# Design review: a minibinder against a Pseudomonadota MaoC-like domain-containing protein

Target, MaoC-like domain-containing protein: MSDVLARLQADKGVTHHSDWLTVDQAMINRFADATMDWQHIHVDPERARETRFGGTIAHGFLVLSLLSHLEEKTTAARLPDIKIGVNYGFDRVRFVSPVKAGSRIRSVSTLRSVKEKNPRHFEQTQDICVEIEGQDKPAVVATWVTQFFV

Starting binder: GLYYSKKVIDLYLEYAKKSKDFSYDEFMEFFDAAGNFDDDERDDAIVLGIRLQTAKEEGKLDKDYFKRQ

The predicted pose of the binder on its target:
């Protein structure tokens, strides 16, 4: 077992959490523009106020796309020698609760498994909970598969 | 009520009778070995397991943890 693999295997089951990140209306609007998803529940505060959400909410995909940023410090701590990380997919994603504009979120994650596919080429699977500050129900529950080269 | 299903909580409590100390990997192996859970219950187990591991790392996990929740 390589030294990198041994270090990763030792991190299995240890939780890591990100700093809190504010998901504000400006961020939501930029994501709407990028994805062409201008539904009023995301971009029109007056109309969204009258929905069951009581205001605008982030796109589920915006929250999911923020994982690369939220997990940045965890990745650096786990893989200080990483050269390239690649988003490979998800075994499962569930959007559990909406994230209202202005809410703070963070990721809390643990390494479920890791394997060496080829020399210096690893695949890891992470269990992730994206929490919303002040709420018991998470925004997202996901199992994220990434590949990386060292 | 509780975010987690009663079934998942009950499985954790069963696990806790057999284990000296919480381990996320060991809990998920115990959960998987039980084999009776749907995908939504597995999602609940992941969230519960992550939060229990975090509580352990912060020195807050003990036998009375759920009484305080």
């Amino acid at each position: 077992m390589s030294d990198v693999l041994a270090r990763l295997q030792a991190d299995k089951g240890v939780t890591h959490h990100s700093d809190w990140l504010t998901v504000d209306q400006a961020m939501i609007n930029r994501f709407a523009d990028a994805t062409m998803d201008w539904q009023h529940i995301h971009v029109d505060p007056e109309r969204a106020r009258e929905t069951r959400f009581g205001g605008t909410i982030a796109h589920g995909f915006l929250v999911l796309s923020l994982l690369s940023h939220l997990e940045e410090k965890t990745t650096a701590a786990r893989l200080p020698d990483i050269k390239i990380g690649v988003n490979y997919g998800f075994d499962r994603v569930r959007f559990v609760s909406p994230v209202k504009a202005g809410s703070r979120i963070r990721s809390v994650s643990t390494l479920r498994s890791v394997k060496e596919k080829n020399p210096r080429h690893f695949e890891q699977t992470q269990d992730i909970c994206v929490e919303i500050e002040g709420q018991d129900k998470p925004a997202v529950v996901a199992t994220w598969v990434t590949q990386f080269f060292v | 009520g509780l975010y987690y299903s009663k079934k998942v909580i009950d499985l954790y409590l069963e696990y806790a009778k057999k284990s000296k100390d919480f381990s996320y990997d060991e809990f998920m192996e115990f959960f998987d070995a039980a084999g009776n859970f749907d995908d939504d219950e597995r999602d609940d187990a992941i969230v519960l397991g992550i939060r229990l591991q975090t509580a352990k790392e912060e020195g807050k996990l003990d036998k009375d943890y759920f009484k305080r929740q």

All structures and binding outcomes here were predicted, with no experimental measurements behind them.

## Round 1: Y24N

With Y24N, the binder was predicted to fall far short of the starting sequence. Binder Tyr24, on helix 2, had rested against target Thr110 and Asp127 and hydrogen-bonded to the latter. The variant could not be placed reliably; asparagine was probably too small to replace the ring.

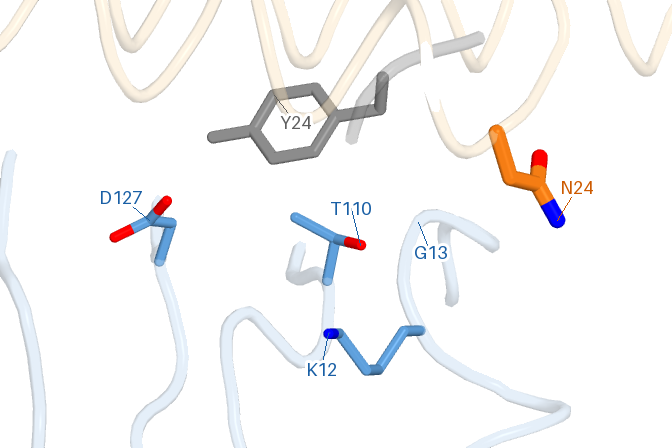
Y24N overlaid on the parent pose near target Thr110 and Asp127, with the old side chain gray, the new one orange and target residues blue. The close-ups each come from a single predicted structure, whose polar contacts are dashed; some don't hold up in repeat predictions, and the text doesn't count them.

## Round 2: Y24H+D25N+D39E

After Y24H+D25N+D39E, the binder was expected to bind far more loosely. The mutations altered both the Tyr24 site and binder Asp39, which had paired with target Arg92. No dependable pose emerged, and no single mutation could be blamed.

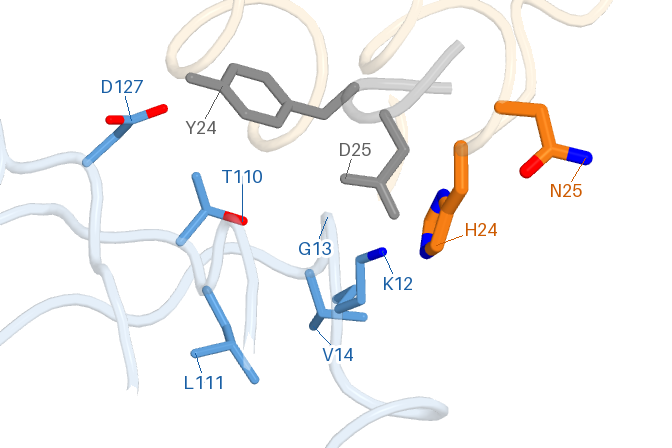
Y24H and D25N overlaid on the parent pose near target Lys12, Thr110 and Asp127.

## Round 3: Y24W

With Y24W, predicted binding stayed put. Tryptophan gave up target Asp127 but lay against Gly13, Thr110 and Arg112, suggesting that a broad aromatic surface could offset the lost hydrogen bond. The parent sequence kept tyrosine.

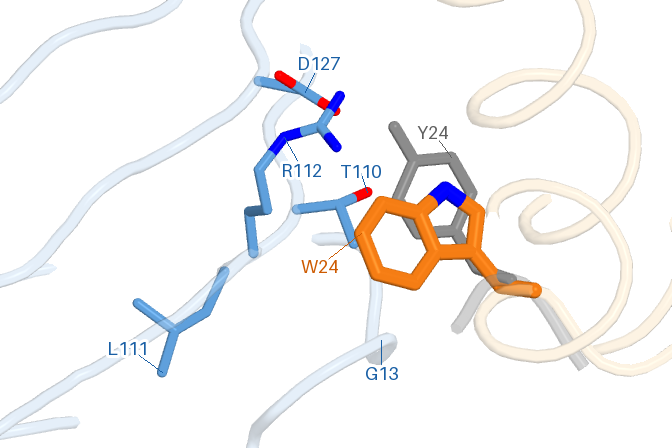
Y24W beside target Gly13, Thr110, Arg112 and Asp127.

## Round 4: S23N

The S23N variant was predicted to bind more avidly and became the parent sequence. Neither residue at this binder loop position held a lasting target contact, but nearby Asp25 gained a salt bridge to target Arg112. The benefit may have come indirectly, through the positioning of helix 2.

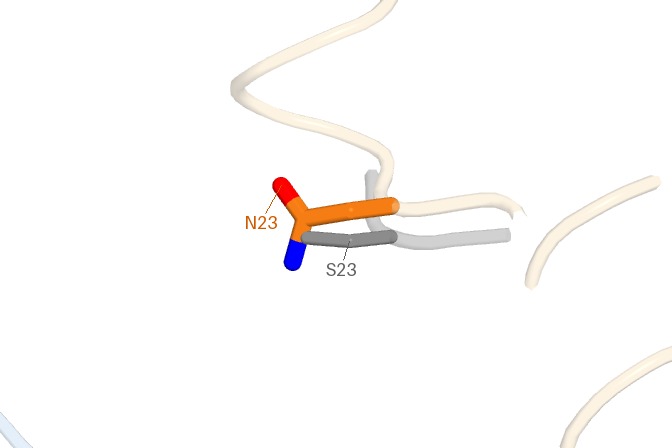
S23N, with no target residue near enough to draw.

## Round 5: K20P

The computed affinity with K20P roughly equalled that of the parent sequence. This binder loop position made no sustained target contact as lysine or proline. Binder Asp39 and Asp40 reshuffled their contacts with target Arg92 and Arg94 to no apparent advantage, and Lys20 stayed.

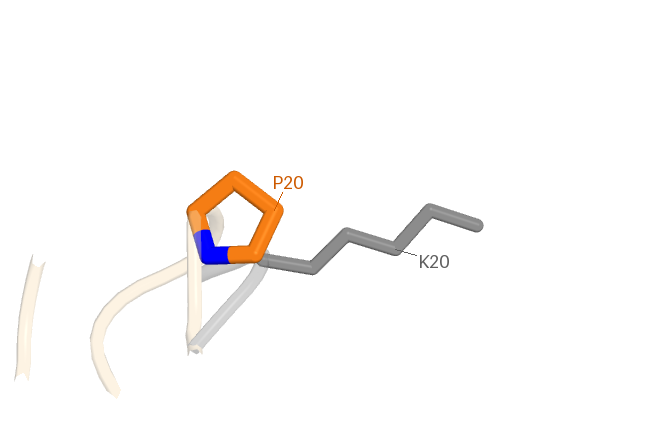
K20P, with no target residue in drawing range.

## Round 6: E57M

E57M yielded a binder modelled as equivalent to the parent sequence and was not kept. Methionine preserved contact with target Val14 and Thr15 but lost glutamate's hydrogen bonds to Thr15. Those bonds may have added little, or nonpolar contact may have compensated.

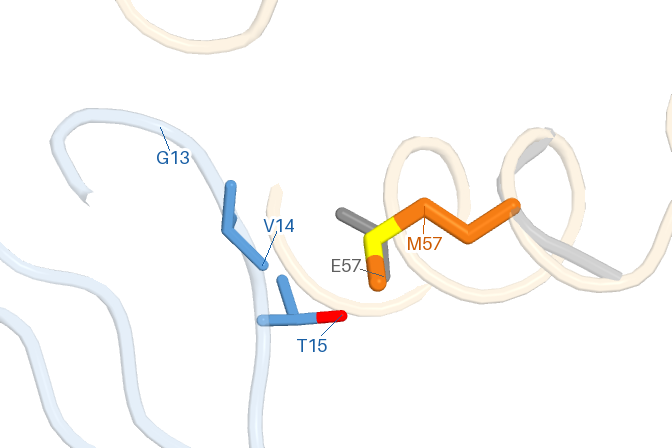
E57M beside target Gly13, Val14 and Thr15.

## Round 7: Y3F

With Y3F, the binder was predicted to perform like the parent sequence. The ring still lay along the target's Asp136, Lys137 and Pro138 loop, although a backbone hydrogen bond to Asp136 disappeared. The hydroxyl seemed dispensable, but Tyr3 was retained.

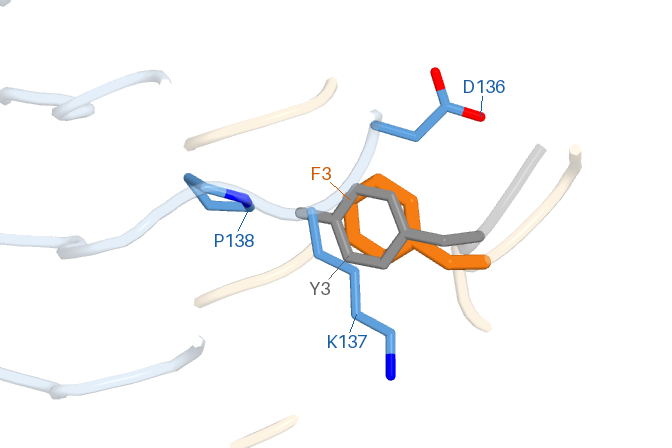
Y3F beside target Asp136, Lys137 and Pro138.

## Round 8: L2R+D39Y+Q53E

After L2R+D39Y+Q53E, the binder was expected to bind much more loosely. Binder Arg2 gained a backbone hydrogen bond to target Asp136, while position 53 lost contact with target Gly13. Binder Tyr39 merely leaned on target Arg92, where aspartate had formed salt bridges to Arg92 and Arg94. Lost charge pairing was a plausible cause, though not isolated.

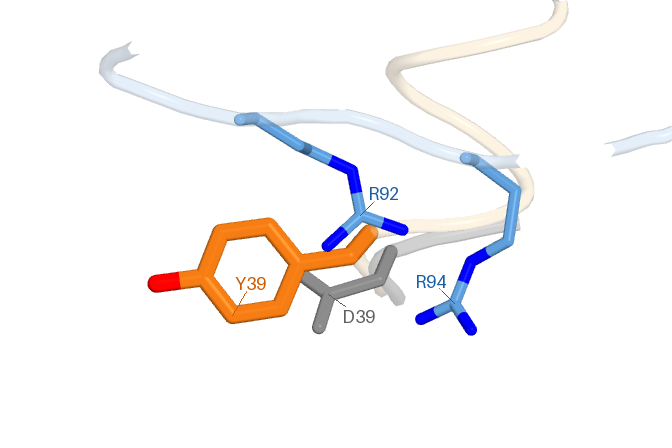
D39Y beside target Arg92 and Arg94.

## Round 9: D25Y+I46W+R51H

With D25Y+I46W+R51H, predicted binding dropped sharply. Binder Asp25 had paired with target Arg112, and binder Arg51 with target Glu131 and Asp136. Both charges were removed, and tryptophan may have crowded Ile46's site against target Asp127 and Val141. Without a trustworthy pose, these explanations remained tentative.

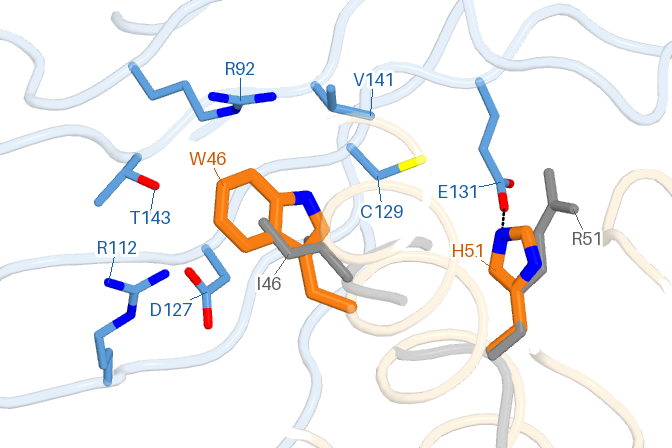
I46W and R51H near target Asp127, Cys129, Glu131 and Val141.

## Round 10: Y24L+T54I+E57R

The Y24L+T54I+E57R variant was predicted to bind far less avidly than the parent sequence. It removed the binder's Tyr24 ring and replaced Thr54 and Glu57, both hydrogen-bond partners of target Thr15. Its placement was uncertain, and the effects could not be separated.

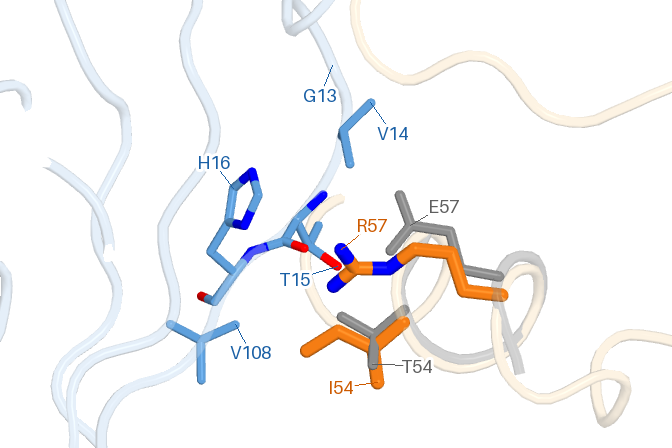
E57R and T54I overlaid on the parent pose near target Val14, Thr15 and Val108.

## Round 11: I50V

The computed affinity with I50V trailed that of the parent sequence by a wide margin. Binder Ile50, on helix 3, had touched target strand residues Val108, Asp127 and Ile128. Valine kept Val108 and picked up Cys129 but lost the others, suggesting that reach mattered here, even by one carbon.

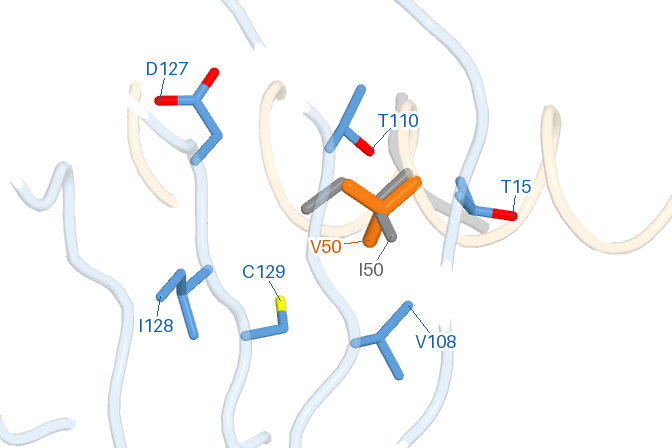
I50V near target Val108, Asp127, Ile128 and Cys129.

## Round 12: Y24F+D39Y+R42K

Y24F+D39Y+R42K yielded a binder modelled as far looser. Binder Phe24 lacked the hydroxyl that had bonded to target Asp127, and Tyr39 again forfeited the salt bridges to target Arg92 and Arg94. Binder Lys42 only grazed Arg92, so any relief of like-charge repulsion was apparently outweighed. D39Y remained a suspect, though never tested alone.

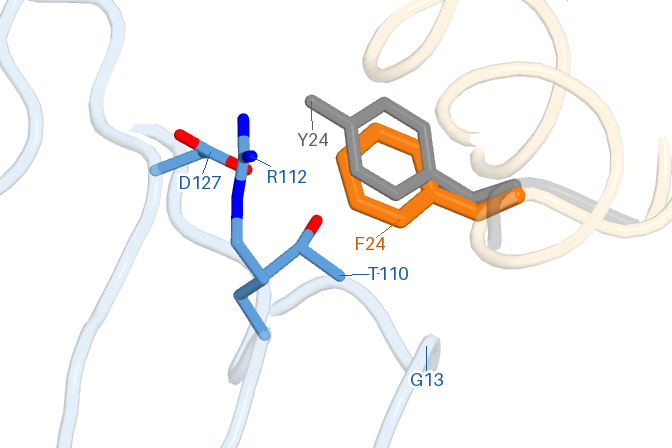
Y24F beside target Gly13, Thr110, Arg112 and Asp127.

## Round 13: E57Q

With E57Q, the binder was predicted to outperform the parent sequence, and the mutation was carried forward. Glutamine kept the hydrogen bonds to target Thr15, and binder Tyr24 gained contact with target Gly13. Since uncharged methionine had not helped, the advantage may have lain in shedding the charge while preserving hydrogen bonding.

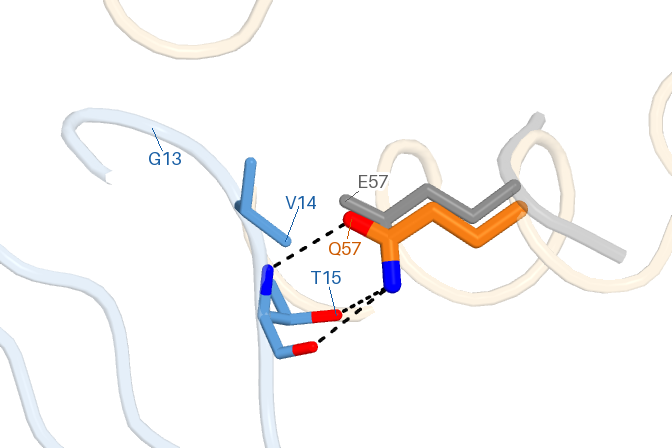
E57Q beside target Gly13, Val14 and Thr15.

## Round 14: Y24L+M28Q+I46H

After Y24L+M28Q+I46H, the binder was expected to bind more loosely. Binder Gln28 gained a hydrogen bond to target Asp127, and His46 one to the backbone of target Ile128. However, position 24 lost target Arg112 and Asp127, and salt bridges from binder Asp25 to target Arg112 and binder Asp43 to target Arg94 disappeared. The new bonds apparently could not cover those losses.

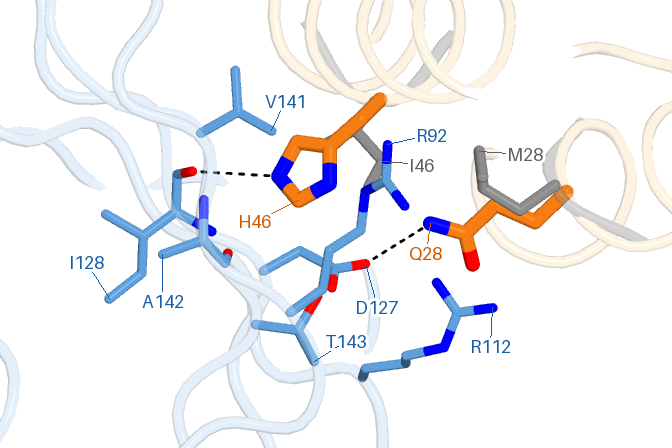
I46H and M28Q near target Arg112, Asp127, Ile128 and Val141.

## Round 15: D25N+I50Q+F66L

With D25N+I50Q+F66L, predicted binding went up, and all three entered the parent sequence. Binder Gln50 stayed against target Val108 and hydrogen-bonded to Thr110 and the backbones of Val108 and Asp127. Its long, amide-tipped side chain plausibly suited these strands' polar groups. Binder Asn25 exchanged the salt bridge with target Arg112 for side-chain and backbone hydrogen bonds, while binder position 66 still made no persistent contact. No mutation could be credited individually.

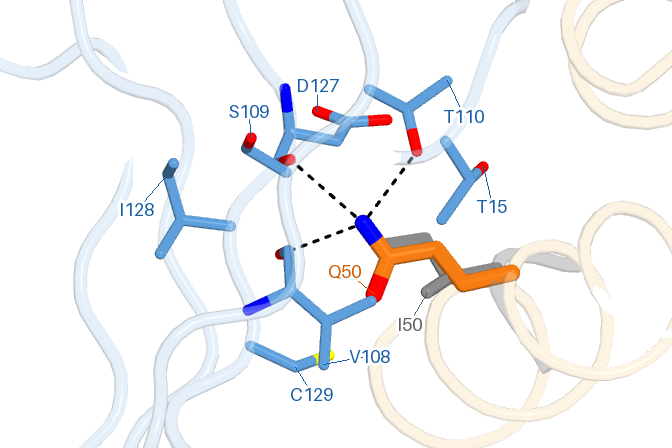
I50Q near target Val108, Thr110 and Asp127.

## Round 16: N25W

The N25W variant was predicted to bind far less avidly than the parent sequence. Tryptophan touched target Lys12 and Arg112 and kept the bond to the Arg112 backbone, but lost the one to its side chain. Binder Tyr24 also lost contact with Arg112, suggesting that the added bulk disturbed its neighbour.

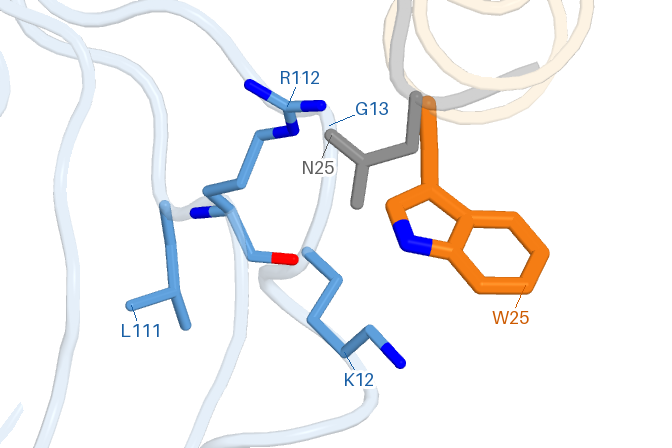
N25W beside target Lys12, Gly13, Leu111 and Arg112.

## The best design and what the target wants

The best design carried S23N+D25N+I50Q+E57Q+F66L. It was predicted to bind far better than the starting sequence, with a confidently modelled interface.

Final binder: GLYYSKKVIDLYLEYAKKSKDFNYNEFMEFFDAAGNFDDDERDDAIVLGQRLQTAKQEGKLDKDYLKRQ

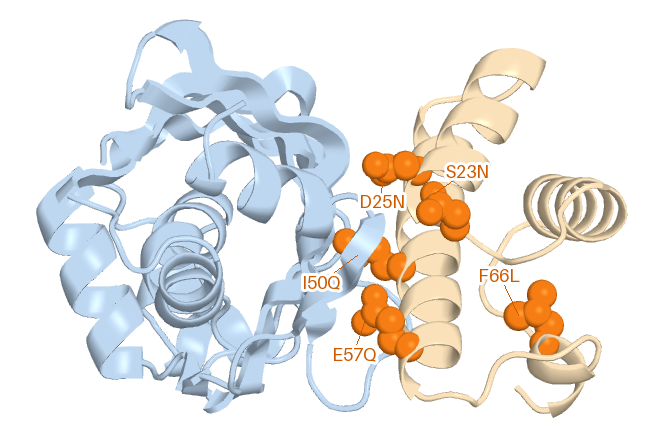
The final complex, with the target pale blue, the binder pale orange and side chains changed from the start as orange spheres.

On binder helix 2, the predictions favored tyrosine or tryptophan at 24, against target Thr110, and a compact polar residue at 25, facing target Arg112. Asparagine helped at the preceding loop position 23, and either tyrosine or phenylalanine served at position 3.

On helix 3, they favored keeping Asp39, Asp40 and Asp43 opposite target Arg92 and Arg94, Ile46 against target Val141, and Arg51 paired with target Glu131, although none was tested alone. Position 50 appeared to need reach, with glutamine in the best combination, and position 57 did best with a neutral amide facing target Thr15.

The predictions argued against asparagine at 24, tryptophan at 25, valine at 50 and, less directly, removing the acid at 39.